# Nanobody variants against Sphingomonas methyltransferase G

An arginine on a loop stands out at this site on ribosomal RNA small subunit methyltransferase G from Sphingomonas, a positive charge beside largely nonpolar helix and strand surfaces. All structures here are computed, so every effect on binding is a prediction rather than a measurement.

Target sequence: MTEDEARDWVSQHFGDDGLAAMRQLVEIVTAESAQQNLVAPSTLSAMWTRHVVDSAQLLMLASKDAGVWLDIGSGAGFPGLVIAALTDRPVCLVEPRRRRADFLVQAAEAMGVGERVTVKCARIEDVLVDARIISARAVASLDSLFAWGAKCASSATCWILPKGRTALADVAAAQLAWDGVFHVEHSITDPDSLIVLASGVTRR

Starting nanobody (VHH): EVQLVESGGGLVQPGRSLTLSCAASGFTLGDYVAGWYRQAPGKQRELVAAIYETIIFYADSVKGRFTISRDNAKNSIYLQMNSLRPEDTALYYCAAGPDPFQPAYWGQGTQVTVSS

In silico complex, binder last:
């Protein structure tokens, strides 16, 4: 997917307002990246593909019902701020690093979604939120993510976890310790990348 | 010596079915992600379906029409291809490895042609 194709995709699925919101987010993140490491520097020339559409595609996999979308390890706001800007759902962003958490607060306010976005400057193990959707783009094993987010999950919770090339093996490894319903879907931004969907996740 | 040997390709009419088989020797197929890949003329090779333990992946273009399965006793995987279309015409490969997008072991391929 090229950067032009990514912008077209956003316009087609979320309209001109969605495109404008994502352009604003890209500008905000790019400007702050001069001050701190928000995204991998190699992705700055591919922000729309590697971050915007890579995040927004998760909305195509998510149920439409109301409920908090919890994003673990939000970092630069992907996927969390994308979700907040492109839906009317309440969003909780968990980010333990103070400077990044402060950035997320400022970005949410600048984008006009501050009323729907809660930023928790904490480790996920210390957060208690009743989540309907849990996402994480941060590097961690499925076993760790399930253990860390367990307090925030219920039988109604759907996990949407971009995992990349090894997702099938990652799910098989997690099933040694975790019961649940697991699905694997392709990513539209990278044909060699897979997304894990999990529900009903409980420790064996 | 490590080998993957595909069989079951051929010429079929649209709407018909074929079953592809892939037998592994020299290693235990179930220790790896095993899959079916295809390459149509002028196109890049694509992952069609993959299996590891109980976890299965299908490309969107084949969901609901193709079924991958594994028989550990025969050290084999299969691809049941139903409702075949002309755009399914390709050289089909069996492959295995820890990464389904860079398999370590490949078969030689079996041709599937879907034509009136």
């Amino acid at each position: 997917m090229t950067e032009d194709e990514a912008r077209d995709w956003v316009s087609q699925h979320f309209g001109d307002d969605g495109l404008a919101a994502m352009r604003q987010l890209v500008e905000i993140v790019t400007a702050e990246s001069a001050q701190q490491n928000l995204v991998a520097p190699s992705t700055l020339s591919a922000m729309w593909t590697r971050h915007v559409v890579d995040s927004a595609q998760l909305l195509m996999l998510a149920s439409k019902d109301a409920g908090v979308w919890l994003d673990i390890g939000s970092g630069a706001g992907f996927p969390g701020l994308v979700i907040a800007a492109l839906t009317d759902r309440p969003v909780c962003l968990v980010e333990p690093r103070r400077r990044r958490a402060d950035f997320l607060v400022q970005a949410a306010e600048a984008m006009g979604v501050g009323e729907r976005v809660t930023v928790k400057c904490a480790r996920i193990e210390d957060v208690l939120v009743d989540a309907r959707i849990i996402s994480a783009r941060a590097v961690a094993s499925l076993d760790s993510l399930f253990a860390w987010g367990a307090k925030c999950a219920s039988s109604a919770t759907c996990w949407i976890l971009p995992k990349g090339r090894t997702a099938l093996a990652d799910v098989a490894a997690a099933q040694l310790a975790w019961d649940g319903v697991f699905h694997v879907e392709h990513s539209i931004t990278d044909p060699d990348s897979l997304i894990v969907l999990a529900s009903g996740v409980t420790r064996r | 010596e490590v080998q993957l040997v595909e069989s079951g390709g051929g010429l079929v009419q649209p709407g018909r079915s074929l079953t592809l088989s892939c037998a592994a020797s020299g290693f235990t197929l179930g220790d790896y992600v095993a899959g079916w890949y295809r390459q149509a003329p002028g196109k890049q090779r694509e992952l069609v379906a993959a299996i590891y333990e109980t976890i299965i992946f299908y490309a969107d273009s084949v969901k609901g029409r193709f079924t991958i399965s594994r028989d550990n006793a025969k050290n084999s995987i299969y691809l049941q291809m139903n409702s075949l279309r002309p755009e399914d015409t390709a050289l089909y490969y069996c492959a295995a490895g820890p990464d389904p997008f860079q398999p370590a072991y490949w078969g030689q391929g079996t041709q599937v042609t879907v034509s009136s």

Numbering runs sequentially along each chain, not by an antibody scheme. The arginine is the target's R165, and the binder's CDR3 meets it with D99 and F101. In CDR2, Y52, E53 and I55 lie against the target helix spanning L168 to A172, while F57 covers target strand residues V184, H186 and L194. Each design is compared with the working design, the best so far, beginning with this one.

## The arginine loop and neighboring strands

Q102T, in CDR3, is predicted to strengthen binding greatly. The glutamine only grazes target R165, whereas threonine hydrogen-bonds to it, probably because the shorter side chain holds a polar group at a more suitable distance. T102 enters the working design.

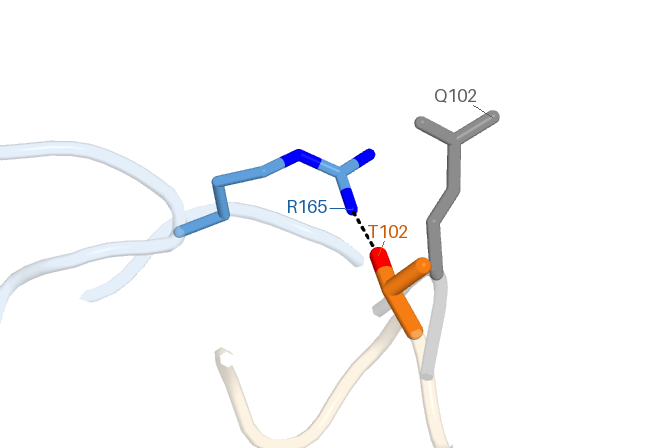
Q102T beside target R165, with the old side chain in gray, the new one in orange and target residues in blue. In every panel, a dashed line is a polar contact in that particular model; the text counts only contacts that most of the models share.

Combining I56L, F57E and F101H brings a large predicted loss, and the complex cannot be modeled reliably. Beforehand, I56 is marginal, F57 rests on the target strands, and F101 lies against target R165, D192 and L194. Making both phenylalanines more polar plausibly costs hydrophobic packing, though the mutations cannot be judged separately.

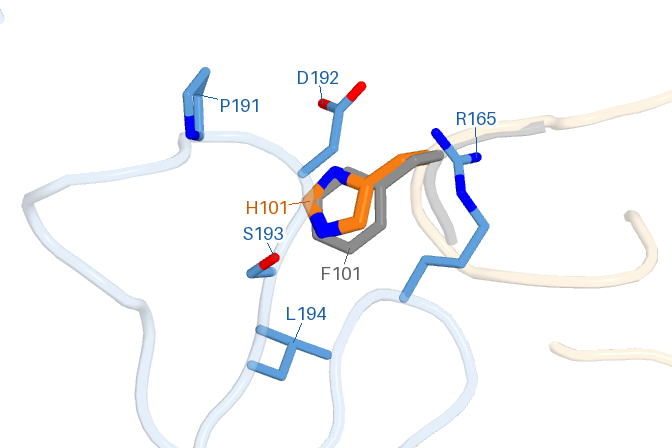
F101H, superimposed on the earlier pose, with target R165, P191, D192, S193 and L194.

## The helix face and the CDR3 contacts

Y52F leaves predicted affinity about the same. Either ring covers target L168, A169 and A172, suggesting that the hydroxyl adds little against these nonpolar side chains. Y52 stays.

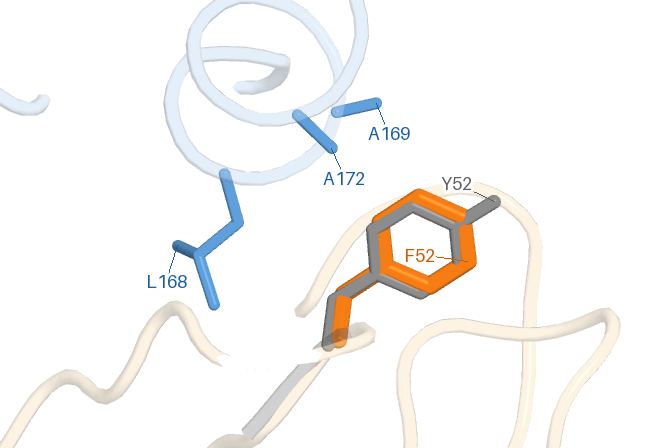
Y52F against target L168, A169 and A172.

With T54G, I55V and T102K together, computed binding hardly moves. V55 adds target A172 to its contacts, while G54 gives up a faint touch on target Q175. K102 lacks threonine's hydrogen bond to target R165, and D99 stops packing against that arginine. Gains and losses may cancel, and the combination is set aside.

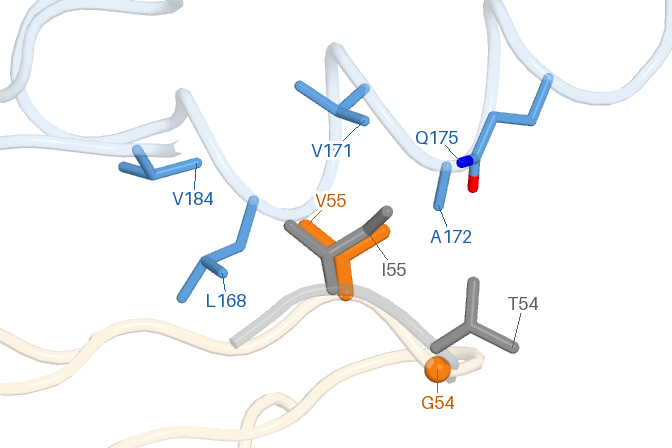
I55V and T54G near target L168, V171, A172, Q175 and V184.

F101K is expected to reduce affinity sharply, and no dependable binding arrangement emerges. Phenylalanine offers a broad, flat surface to target R165, D192 and L194. Lysine likely fails to replace it, and would also bring a positive charge close to the arginine.

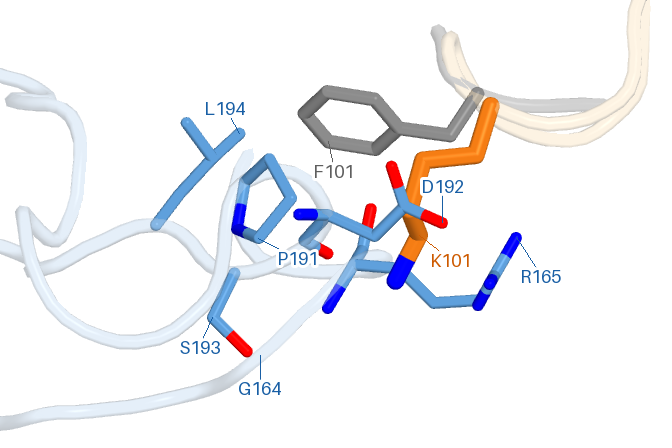
F101K, placed on the earlier pose, among target G164, R165, P191, D192, S193 and L194.

With I55F, predicted affinity is much lower and the binder's placement is uncertain. Isoleucine fits against target L168 and V171, where a rigid aromatic ring may be too bulky.

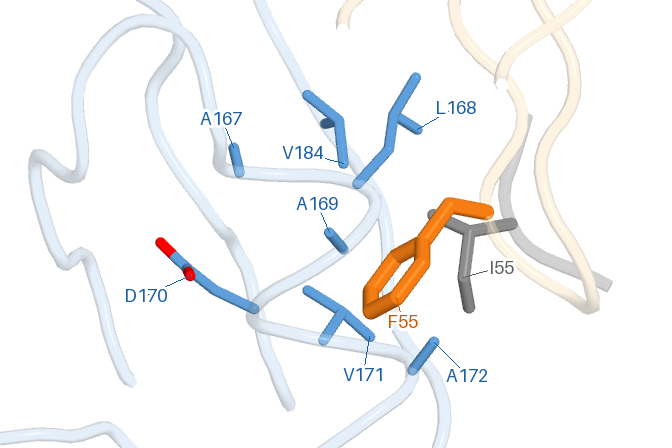
I55F, overlaid on the earlier pose, beside target A167 through A172 and V184.

G30S, Y52F and F57A together are predicted to weaken binding severely, leaving no trustworthy model of the complex. G30, in CDR1, has no lasting target contact, and Y52F alone is neutral. Suspicion therefore falls on stripping the F57 ring from the target strands, but this design does not isolate that mutation.

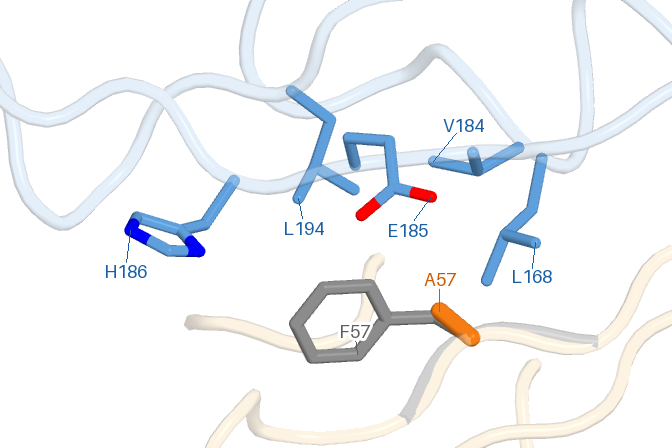
F57A, set on the earlier pose, with target L168, V184, E185, H186 and L194.

Under Y52G, computed binding goes down steeply and the binder finds no convincing position. Glycine removes the ring covering target L168, A169 and A172, and may loosen CDR2 as well. Since phenylalanine is tolerated, the ring appears to be the useful part of Y52.

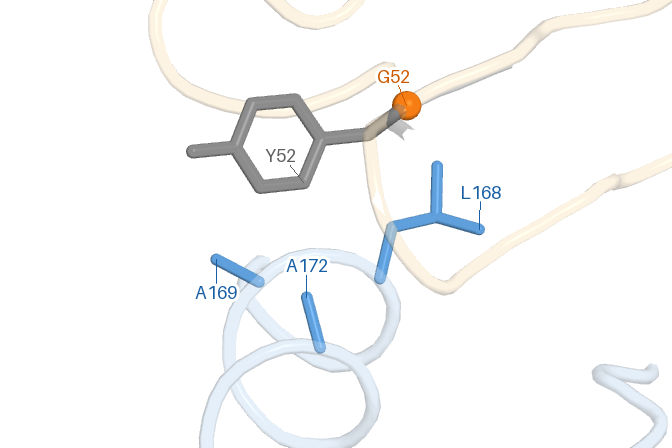
Y52G, mapped onto the earlier pose, opposite target L168, A169 and A172.

I55V on its own is expected to enhance affinity. Valine retains target L168 and V171 and also meets A172. It is branched like isoleucine but one carbon smaller, which may let CDR2 settle closer to the helix and fits the poor result with phenylalanine. V55 is carried forward.

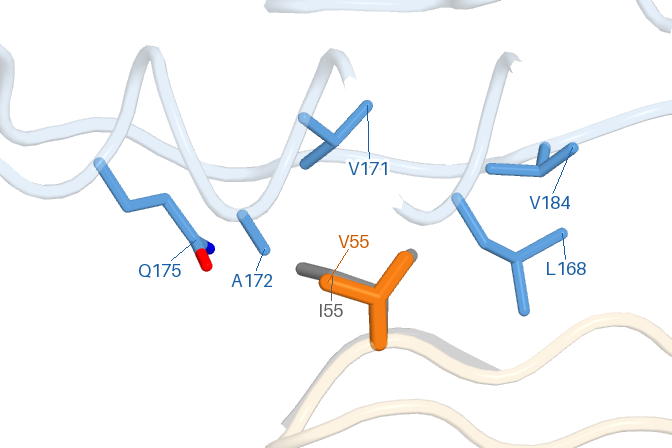
I55V with target L168, V171, A172, Q175 and V184.

## The CDR2 rim and CDR1

T54N makes no appreciable difference to predicted binding. Both side chains merely brush target Q175, as expected of a position at the edge of the interface. T54 remains.

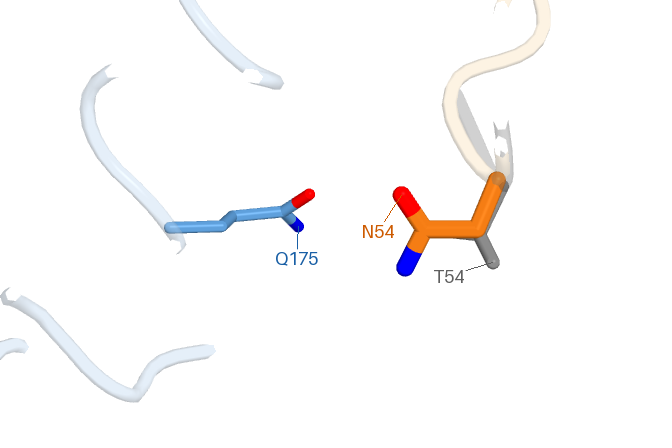
T54N next to target Q175.

A34M, E53K and I56V jointly give a predicted gain. Position 34, in CDR1, has no stable target contact before or after. K53 touches target A172 more lightly than glutamate does, and V56 skims target L168 as well as V184. These contacts do not explain the gain or single out a mutation. All three join the working design.

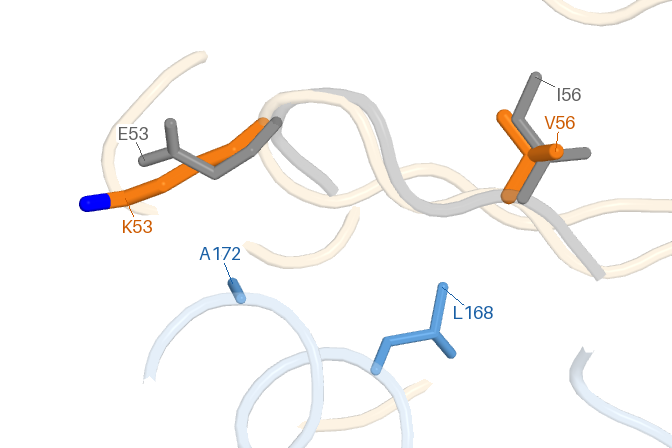
E53K and I56V near target L168 and A172.

Computed binding is essentially unchanged by L29I. Neither isomer makes sustained contact with the target from this CDR1 position, and L29 is retained.

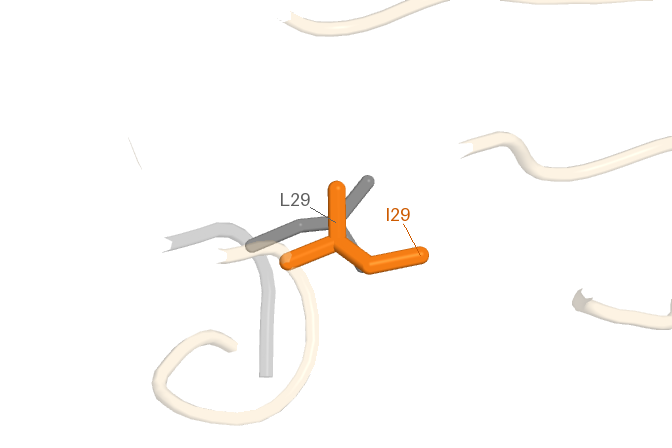
L29I, with no target residue near enough to be drawn.

## Where loop, strands and helix meet

D99Y produces a large predicted loss. Tyrosine lies against target R165 and T166 but cannot form aspartate's salt bridge. F101 also loses its packing against R165, and T102 its hydrogen bond, so D99 seems to help organize CDR3 around the arginine.

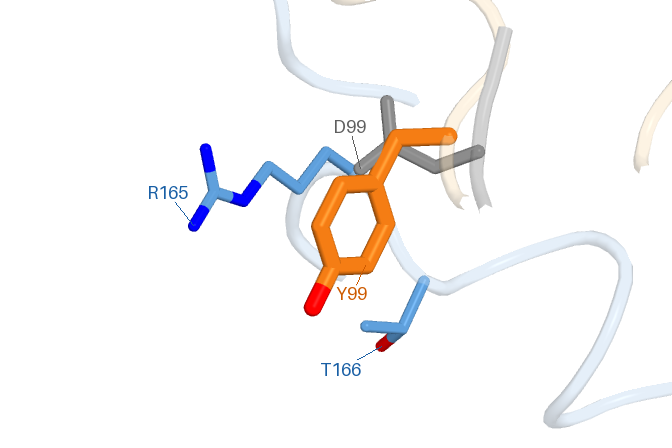
D99Y beside target R165 and T166.

Predicted affinity holds roughly level with F57V. Valine keeps target V184 and H186 and trades E185 and L194 for L168, while binder Y58 gains a backbone hydrogen bond to H186. These new contacts may compensate for the missing ring, suggesting that a smaller hydrophobic side chain can serve here. The working design keeps F57.

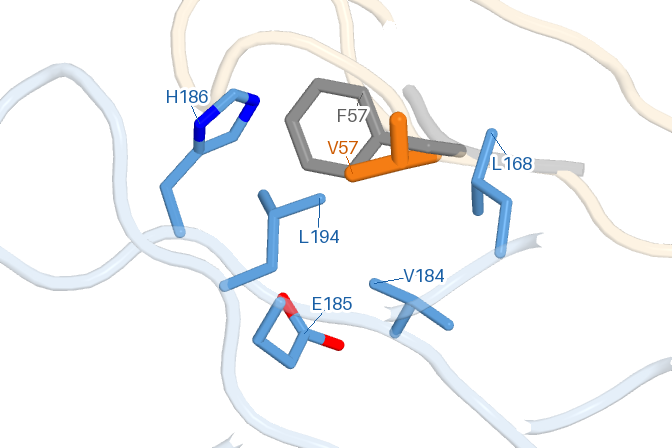
F57V with target L168, V184, E185, H186 and L194.

D99W is predicted to weaken binding greatly, with no reliable model of the bound state. Like tyrosine, tryptophan removes the charge that pairs with target R165, and its bulk may crowd the loop.

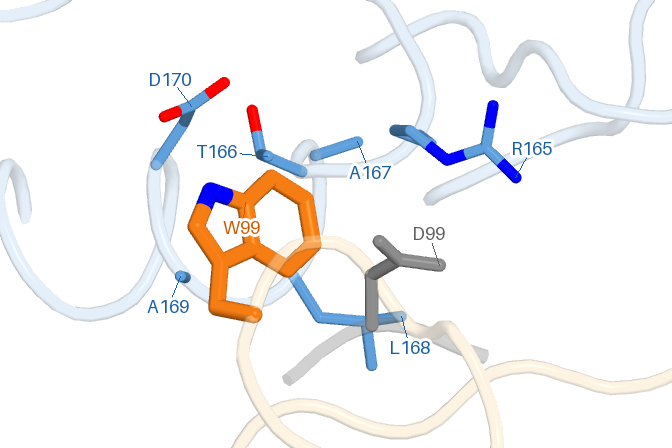
D99W, superimposed on the earlier pose, along target R165 through D170.

P100E sends computed binding far down. Proline lightly touches target R165, L168 and L194, whereas glutamate presses against L168. Placing a charge against leucine is probably costly, and CDR3 may also depend on proline's rigidity.

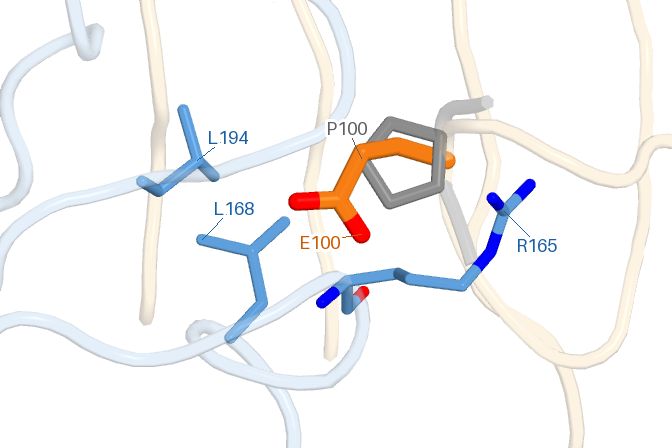
P100E among target R165, L168 and L194.

Together, A50S, K53G and V55M are expected to reduce affinity substantially. Position 50 still only grazes target L168, and G53 loses a light touch on A172. M55 keeps target L168 and V171 but reaches F182 instead of A172, while binder F57 loses contact with target E185. The longer methionine may shift CDR2, although the other mutations could contribute.

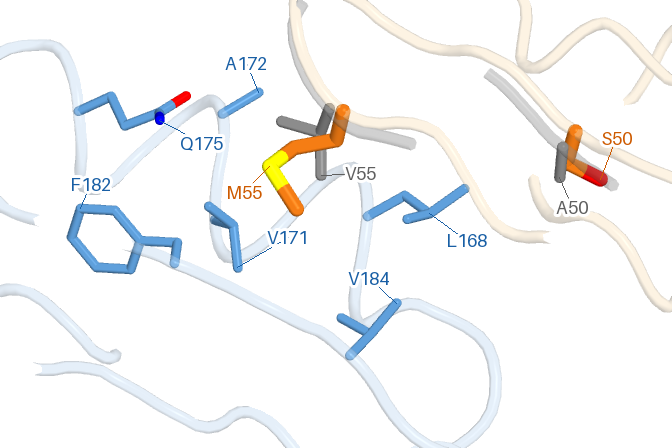
V55M and A50S with target L168, V171, A172, Q175, F182 and V184.

With D99E, predicted affinity is far lower. Glutamate preserves both the packing and the salt bridge with target R165, so the contacts do not account for the loss. Its extra methylene may strain the local geometry, and charge alone appears insufficient. D99 stays.

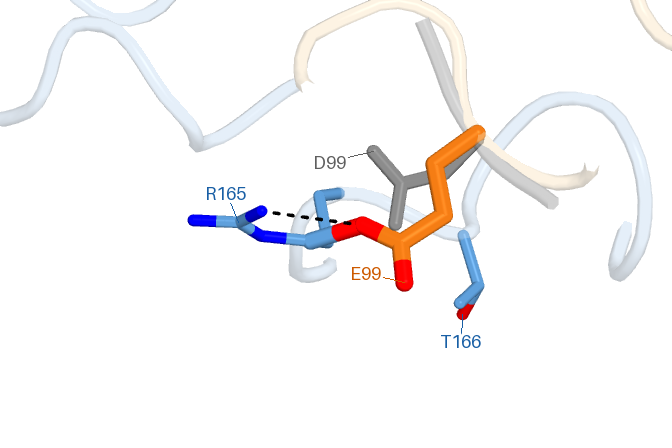
D99E beside target R165 and T166.

## The whole interface

The best design overall carries A34M, E53K, I55V, I56V and Q102T. Its predicted binding is much stronger than that of the starting nanobody, and its interface is modeled with confidence.

Final sequence: EVQLVESGGGLVQPGRSLTLSCAASGFTLGDYVMGWYRQAPGKQRELVAAIYKTVVFYADSVKGRFTISRDNAKNSIYLQMNSLRPEDTALYYCAAGPDPFTPAYWGQGTQVTVSS

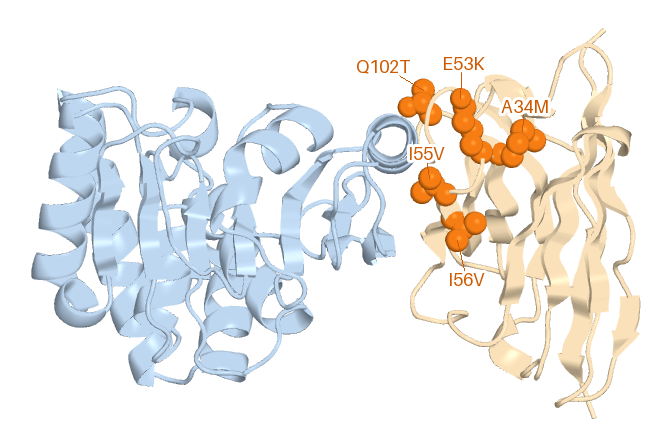
The final complex, with the target in pale blue, the binder in pale orange and side chains that differ from the start as orange spheres.

Around target R165, the predictions favor a closely fitted CDR3: aspartate at 99 for the salt bridge, proline at 100, phenylalanine at 101 for packing and a backbone hydrogen bond, and threonine at 102 for a further hydrogen bond. Against the target helix, they favor an aromatic ring at binder position 52 and a compact valine at 55. On the strands, either phenylalanine or valine serves at 57. Framework K63 forms a salt bridge with target E185 while D60 sits near that like charge, but neither is varied. Binder M34, K53 and V56 are supported only as a set.

The predictions argue against aromatics or even glutamate at 99, glutamate at 100, lysine at 101, glycine at 52 and a bulky ring at 55. Methionine at 55 and alanine or glutamate at 57 also warrant caution, though each appears only alongside other mutations.